CFEM8 is an effector of the poplar pathogen Marssonina brunnea f. sp. multigermtubi, and its CFEM domain is the target here. The modelled site spans a group of helices and a loop-like tail rich in alanine and proline. The binder is an antibody Fv. All structures and binding changes described here are a computer model's predictions, not laboratory observations.

Target sequence: QSMDGIPTCALQCLAQAVVTGGCEASDQACQCGPAREAITAAATPCLLSACTDAADLATAASVGNGMCDKYKMGGDDAAPSPSVNTPAAAAPYPT

Starting antibody: VH: EVQLVESGGGLVQPGRSLRLSCTASGFTFSSRVMDWVRQAPGKGLEWVAEILRKPHNYHTEYAESVKGRFTISRDDSKSIVYLQMNSLRTEDTALYYCTRRYLISTPDGVTIVMDVWGKGTTVTVSS VL: DIQMTQSPSSVSASVGDRVTITCRASQSVFTELNWYQQKPGKAPKLLIYKASNLASGVPSRFSGSGSGTDFTLTISSLQPEDFASYFCQQQLFGKRTFGGGTKVEME

The predicted pose of the binder on its target:
Amino acid sequence: QSMDGIPTCALQCLAQAVVTGGCEASDQACQCGPAREAITAAATPCLLSACTDAADLATAASVGNGMCDKYKMGGDDAAPSPSVNTPAAAAPYPT
Amino acid sequence: EVQLVESGGGLVQPGRSLRLSCTASGFTFSSRVMDWVRQAPGKGLEWVAEILRKPHNYHTEYAESVKGRFTISRDDSKSIVYLQMNSLRTEDTALYYCTRRYLISTPDGVTIVMDVWGKGTTVTVSS
Amino acid sequence: DIQMTQSPSSVSASVGDRVTITCRASQSVFTELNWYQQKPGKAPKLLIYKASNLASGVPSRFSGSGSGTDFTLTISSLQPEDFASYFCQQQLFGKRTFGGGTKVEME
């Protein structure tokens, strides 16, 4: 199983981009902080080349981008938004 | 009811300082990432700054146009986010919005949006 | 930095018209793009998230499409309350970038 639903075609691209950004593989503070832009810039051309299926490409980007969104909002996404009709609040990923 | 109310805007001369405040109510303020976004008269929206939550040591990020001059901060006990604006320039003239981030669950993952915005407070920098 | 370019900058239209607004990114943002509506004197309101998903309470006459660098917001039959400015916003990089906006105004 890929890393939290990441398509197989994207795994090497994302791993290499993390290295290019200067982060350890498990260091979300680095990956979602100062290195985020560099990691995304390195990953993008790799993903476009390696993920030829449009659904896989969209999933890879969604999971990768959503990892940092979850990191920043971590586990407290149930707050109501009664004055704005937004889709249901995201739940933390199960472990 | 979820609300964000900005205050502290005004007319100031270039080189002076202002501090904006945004008071939040109706939600758990400490659990949310907060942003400032500005809109110059007759222009589009420009993201200004973000401030993360206590677990991330209140880490901040800034647009390049304001880096080194503006400081975002928050007081979770009062449910207030601040924008300290130093060395103001005429190009900082804008309506300043406070906004909160909201995480949306979708069938294929999550995404984040700016779901609640205040009415804004006007800053005019003019000689 | 990712540059977001909207076109047209303004459009004059009548009630019932089909209105199409485009947003172009300087590099791929995949589907990580939102659309906001701003009525005169009001704060922006979320319309569409992740390129094509309507936010809760948004009328079905609004739709979004596109991926990569080119995105489109379409209003299939313009209503009086739709005269407003529309902004795209990419969210792939940490500093979220808005387009310059498109003003939809009465002909």

Antibody residues carry H: or L: for the heavy or light chain and are numbered sequentially along each. Residues without a prefix belong to the target. Each variant is compared with the parent sequence, the best design up to that point.

## H:Arg32 and H:Asp108

What happens with tyrosine in place of H:Arg32 in CDR-H1 and serine in place of H:Asp108 in CDR-H3? The pair is predicted to be harmless, and the parent sequence stays. The arginine only grazes Met73, Asp76 and Ala79, whereas the tyrosine rests against Ala79. The serine's backbone hydrogen-bonds to Ser62, but L:Lys50 stops packing there, so gains and losses may cancel.

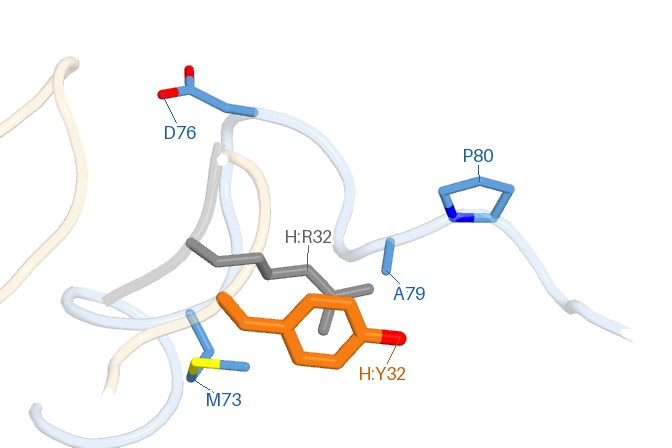
Tyrosine (orange) in place of H:Arg32 (gray), with target Met73, Asp76, Ala79 and Pro80 in blue. Only one of the repeated predictions is pictured each time, with dashes for its possible hydrogen bonds; some don't hold up in repeat predictions, and the text doesn't count them.

## L:Gln91 and L:Phe93

How does CDR-L3 fare with histidine in place of both L:Gln91 and L:Phe93? This variant ranks about level and is set aside. Position L:91 loses its backbone hydrogen bond to Asn65, and L:His93 keeps the phenylalanine's contact with Thr40 but not Glu37. As the pose shifts, CDR-H1 picks up hydrogen bonds to Asp77, which may compensate.

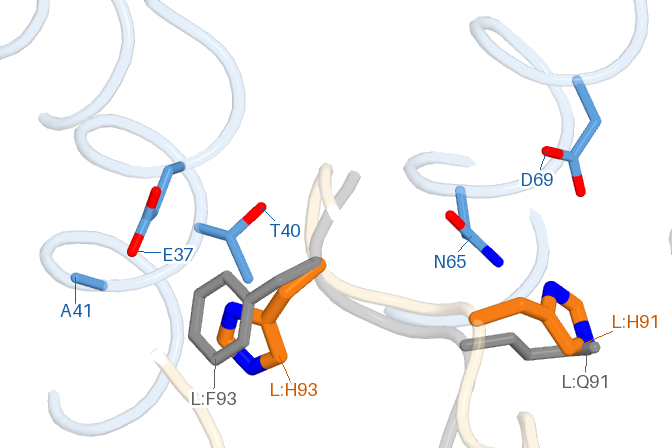
Histidine in place of L:Gln91 and L:Phe93, with target Glu37, Thr40, Asn65 and Asp69.

## H:Arg53 and L:Ser28

What about phenylalanine in place of H:Arg53 in CDR-H2, with leucine in place of L:Ser28 in CDR-L1? Predicted binding hardly moves, and neither mutation is kept. Phenylalanine cannot make the arginine's hydrogen bond to the Lys72 backbone, but it still lies against Met73. Leucine touches Leu48 as serine does, and its extra hydrophobic surface brings no evident benefit.

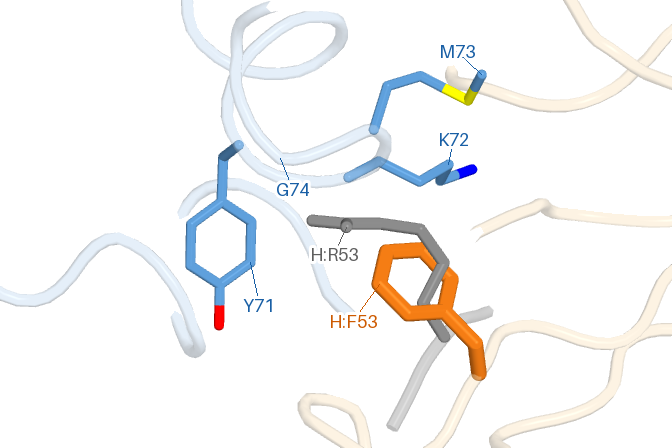
Phenylalanine in place of H:Arg53, with target Tyr71, Lys72, Met73 and Gly74.

## H:Val33 and H:Gly109

What follows from glutamate in place of H:Val33 in CDR-H1 and isoleucine in place of H:Gly109 in CDR-H3? The variant underperforms in silico and is dropped. Valine sits against Lys72 and Met73, while glutamate keeps only Met73, and the salt bridge from H:Glu50 to Lys72 disappears. Position H:109 makes no consistent contact in either form. That suggests the new acid disturbs the lysine's surroundings, though the two mutations are not tested separately.

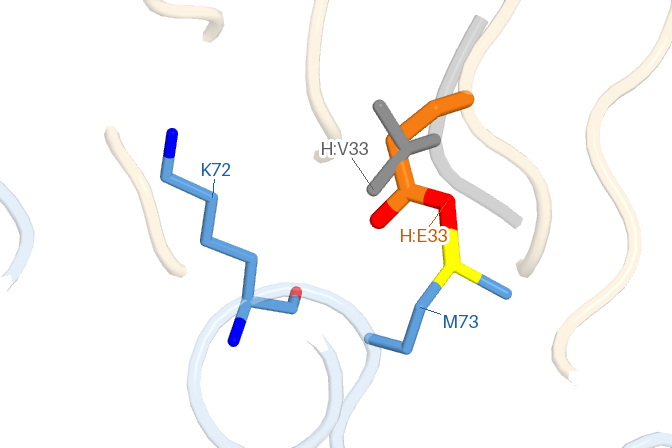
Glutamate in place of H:Val33, with target Lys72 and Met73.

## H:Tyr102

Does serine in place of H:Tyr102 in CDR-H3 make a difference? It ranks much the same, so the parent sequence stands. Tyrosine leans on Ser81 in the tail, and serine keeps that contact while adding a hydrogen bond. The aromatic ring appears dispensable here.

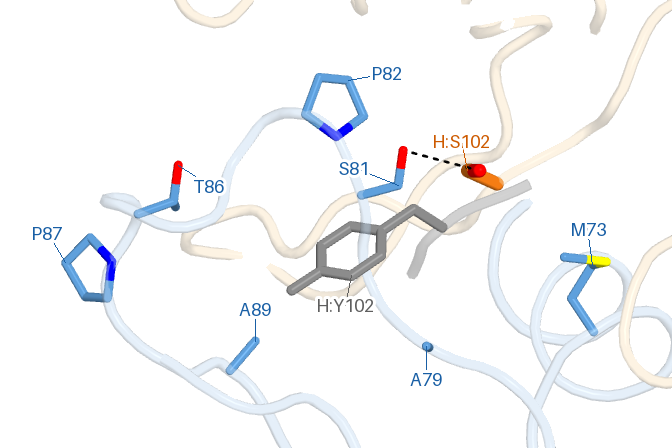
Serine in place of H:Tyr102, with target residues including Ala79, Ser81 and Pro82.

## H:Glu50 and L:Tyr49

What is the effect of tyrosine in place of H:Glu50 in CDR-H2, plus valine in place of framework residue L:Tyr49? Predicted binding is far weaker, and both are discarded. In the parent sequence, H:Glu50 forms a salt bridge with Lys72, while L:Tyr49 has no stable target contact. Trading that charge for a bulky neutral ring is the likelier cause, but the variant cannot be placed reliably on the target, so its contacts are unknown.

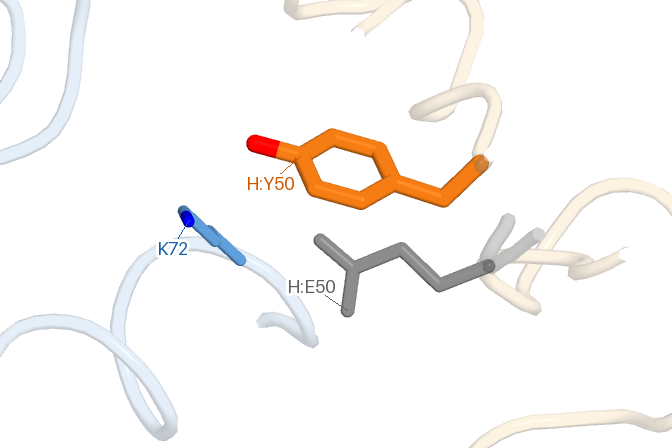
The site of tyrosine in place of H:Glu50, with target Lys72.

## L:Phe93

How does arginine in place of L:Phe93 in CDR-L3 compare? It is predicted to be harmless, without earning a place. Arginine preserves the packing against Glu37 and Thr40 and adds a salt bridge to Glu37. Charged groups must shed water to pair up, which may be why this sensible match gains nothing overall.

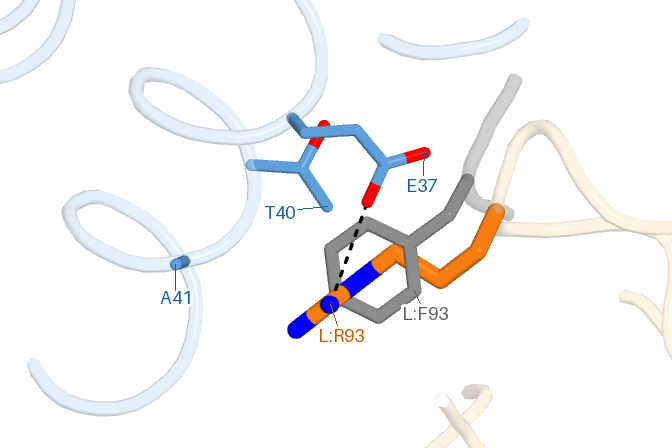
Arginine in place of L:Phe93, with target Glu37, Thr40 and Ala41.

## H:Val110 and H:Val116

What if CDR-H3 carries glutamine in place of H:Val110 and tyrosine in place of H:Val116? The variant roughly ties in silico, leaving the parent sequence unchanged. The longer glutamine meets Lys70 instead of Gly66, while neither residue at H:116 settles on the target. H:Leu103 slips off Asp69 and Met73, perhaps offset by new contacts between H:Tyr102 and the tail.

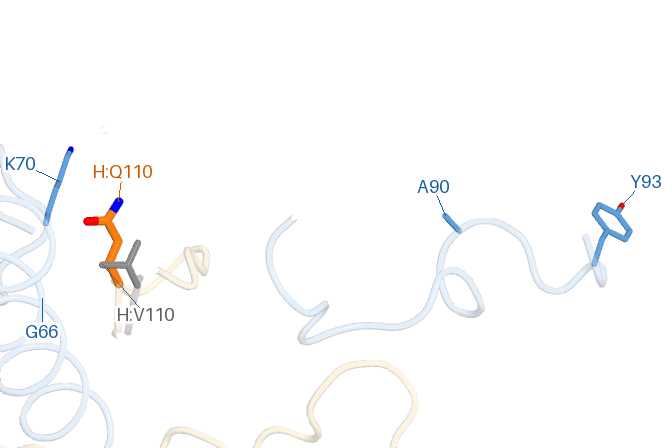
Glutamine in place of H:Val110, with target Gly66, Lys70, Ala90 and Tyr93.

## H:His56 and H:Leu103

What comes of serine in place of H:His56 in CDR-H2 and asparagine in place of H:Leu103 in CDR-H3? The pair is predicted to be very harmful and is rejected. The histidine hydrogen-bonds to the Tyr71 backbone and rests on Tyr71 and Lys72, while the leucine covers Asp69 and Met73. A short serine and a polar asparagine plausibly give up much of this packing. No trustworthy model of the complex emerges, however, and the blame cannot be divided.

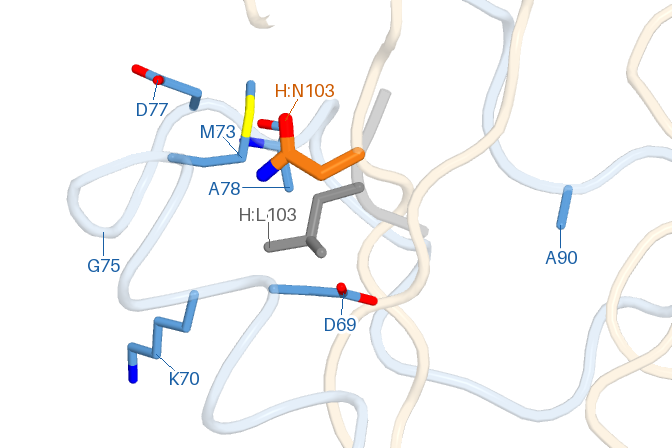
The site of asparagine in place of H:Leu103, with target residues including Asp69, Lys70 and Met73.

## L:Ser56

Where does asparagine in place of L:Ser56 in CDR-L2 land? It ranks alongside the parent sequence and is not adopted. Serine just brushes Asn85, whereas asparagine touches Ser83 and Val84 and hydrogen-bonds to their backbones. These added contacts do not explain the flat result.

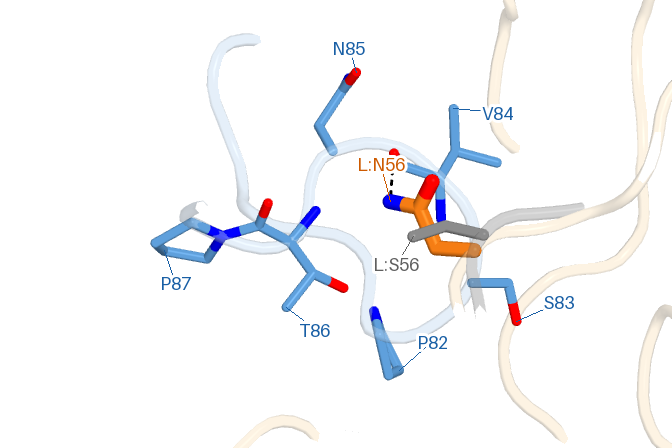
Asparagine in place of L:Ser56, with target residues including Ser83, Val84 and Asn85.

## H:Asp115

What does tryptophan in place of H:Asp115 in CDR-H3 do? This variant is predicted to bind more tightly and becomes the parent sequence. Aspartate only skims Ser81 and Val84. Tryptophan lies against Ala79, Pro80 and Asn85 and hydrogen-bonds to Asn85, its broad ring plausibly suiting the nonpolar alanine and proline. The pose also shifts, bringing the heavy framework against Tyr93 and Pro94, so the benefit may not be purely local.

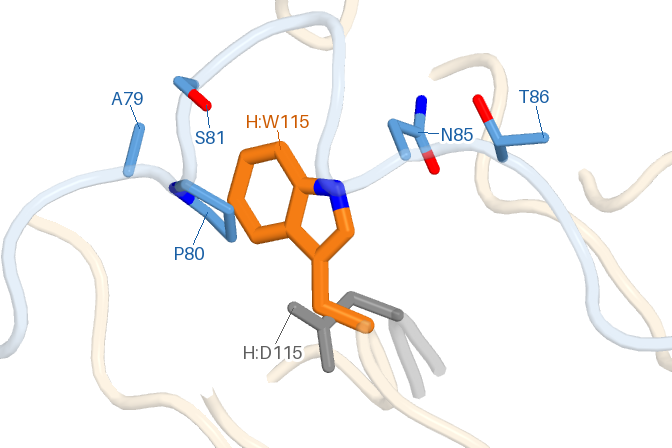
Tryptophan in place of H:Asp115, with target Ala79, Pro80, Ser81 and Asn85.

## H:Leu52 and L:Phe93

How about tryptophan in place of H:Leu52 in CDR-H2, with histidine in place of L:Phe93 in CDR-L3? The variant ranks slightly better, and both mutations carry forward. Leucine touches only Lys72, while the larger tryptophan also reaches Cys32, Gly33 and Tyr71. Histidine keeps Thr40 but gives up the contacts that phenylalanine makes with Arg36, Gly64 and Asn65 in this parent sequence. The wider tryptophan footprint could explain the small gain, although no variant isolates it.

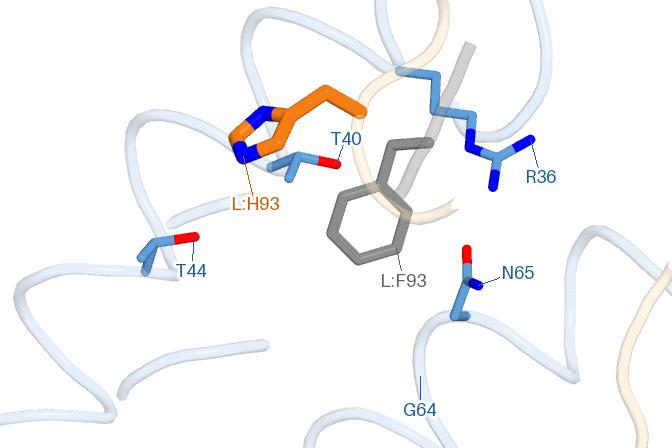
Histidine in place of L:Phe93, with target Arg36, Thr40, Gly64 and Asn65.

## H:Tyr102 and H:Trp115

What happens in CDR-H3 with serine in place of H:Tyr102 and aspartate back in place of H:Trp115? Predicted binding is about unchanged, and the parent sequence keeps both rings. Serine loses the tyrosine's packing on Asp77 and Pro80. Aspartate meets Tyr93 and Pro94 instead of the tryptophan's partners, with a hydrogen bond from its backbone to Tyr93. The tail seems able to settle in different ways, so the tryptophan's advantage may depend on context.

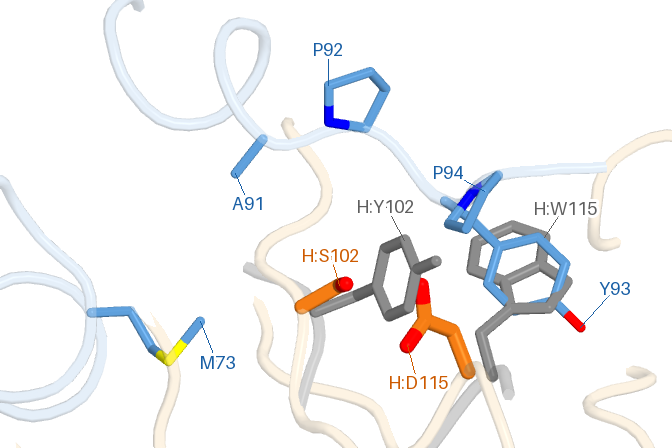
Serine in place of H:Tyr102 and aspartate in place of H:Trp115, with the old binder overlaid on the new pose beside target Met73 and Ala91 through Pro94.

## H:Arg101 and L:Gly94

What results from glutamate in place of H:Arg101 in CDR-H3 and alanine in place of L:Gly94 in CDR-L3? The variant outperforms the parent sequence in silico and replaces it. Arginine holds a positive charge close to Lys72, and glutamate turns that likely repulsion into a salt bridge while still touching Met73. The glycine grazes Arg36 and Glu37, and the alanine has no lasting contact. Charge reversal is therefore the more plausible explanation, though the mutations arrive together.

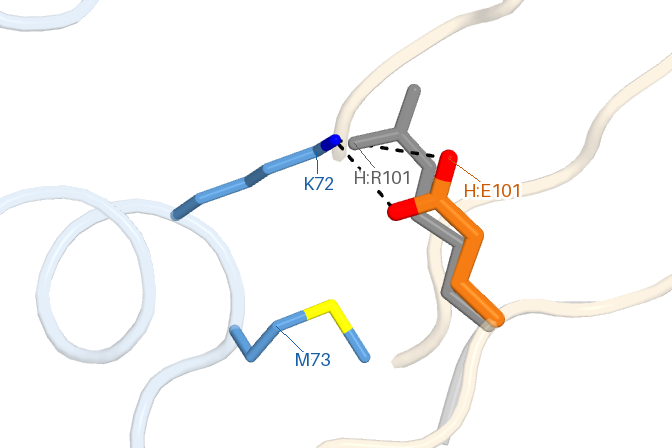
Glutamate in place of H:Arg101, with target Lys72 and Met73.

## L:His93

Does serine in place of L:His93 in CDR-L3 change the picture? It is predicted to be neutral, and histidine stays. Serine loses the ring's packing against Glu37 and Thr40 but retains a hydrogen bond to Glu37, consistent with a tolerant position.

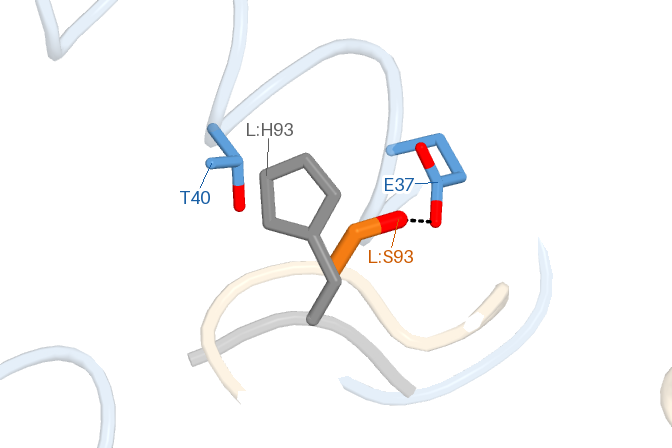
Serine in place of L:His93, with target Glu37 and Thr40.

## What this target wants

The best design overall carries H:Trp52, H:Glu101, H:Trp115, L:His93 and L:Ala94. It ranks far better than the start, and its interface is modelled with confidence.

Final antibody: VH: EVQLVESGGGLVQPGRSLRLSCTASGFTFSSRVMDWVRQAPGKGLEWVAEIWRKPHNYHTEYAESVKGRFTISRDDSKSIVYLQMNSLRTEDTALYYCTREYLISTPDGVTIVMWVWGKGTTVTVSS VL: DIQMTQSPSSVSASVGDRVTITCRASQSVFTELNWYQQKPGKAPKLLIYKASNLASGVPSRFSGSGSGTDFTLTISSLQPEDFASYFCQQQLHAKRTFGGGTKVEME

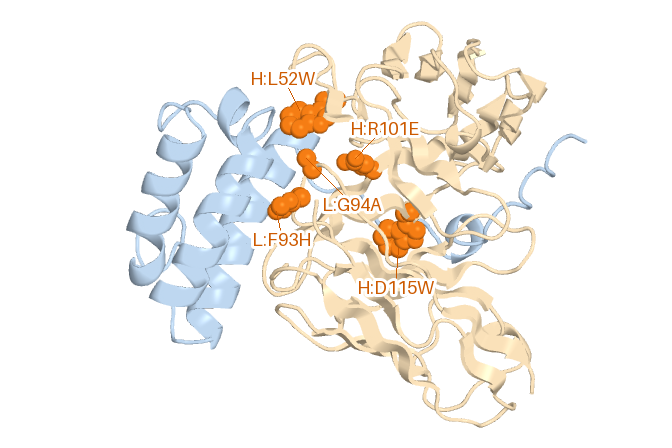
The final complex, with the target in pale blue, the antibody in pale orange and side chains that differ from the start as orange spheres.

The predictions favor a binder organized around target Lys72. Glutamates at H:50 and H:101 pair with its charge, while H:Val33, H:Trp52, H:His56, H:Leu103 and H:Ile112 supply aliphatic or aromatic packing across Asp69 to Met73. Placement matters, since the variant with an acid at H:33 ranks worse.

Along the tail, tryptophan at H:115 is favored, though aspartate there does about as well alongside H:Ser102. On the light chain, aromatic L:Phe30 and polar L:Glu32 contact the helices but are never varied, while L:93 accepts aromatic, basic and small polar side chains.

The predictions argue against a positive charge at H:101, a bulky neutral residue at H:50, and small or polar replacements at H:56 and H:103 together, although each warning rests on paired mutations. They also give little reward for extra hydrogen bonds or salt bridges at positions such as L:56 and L:93.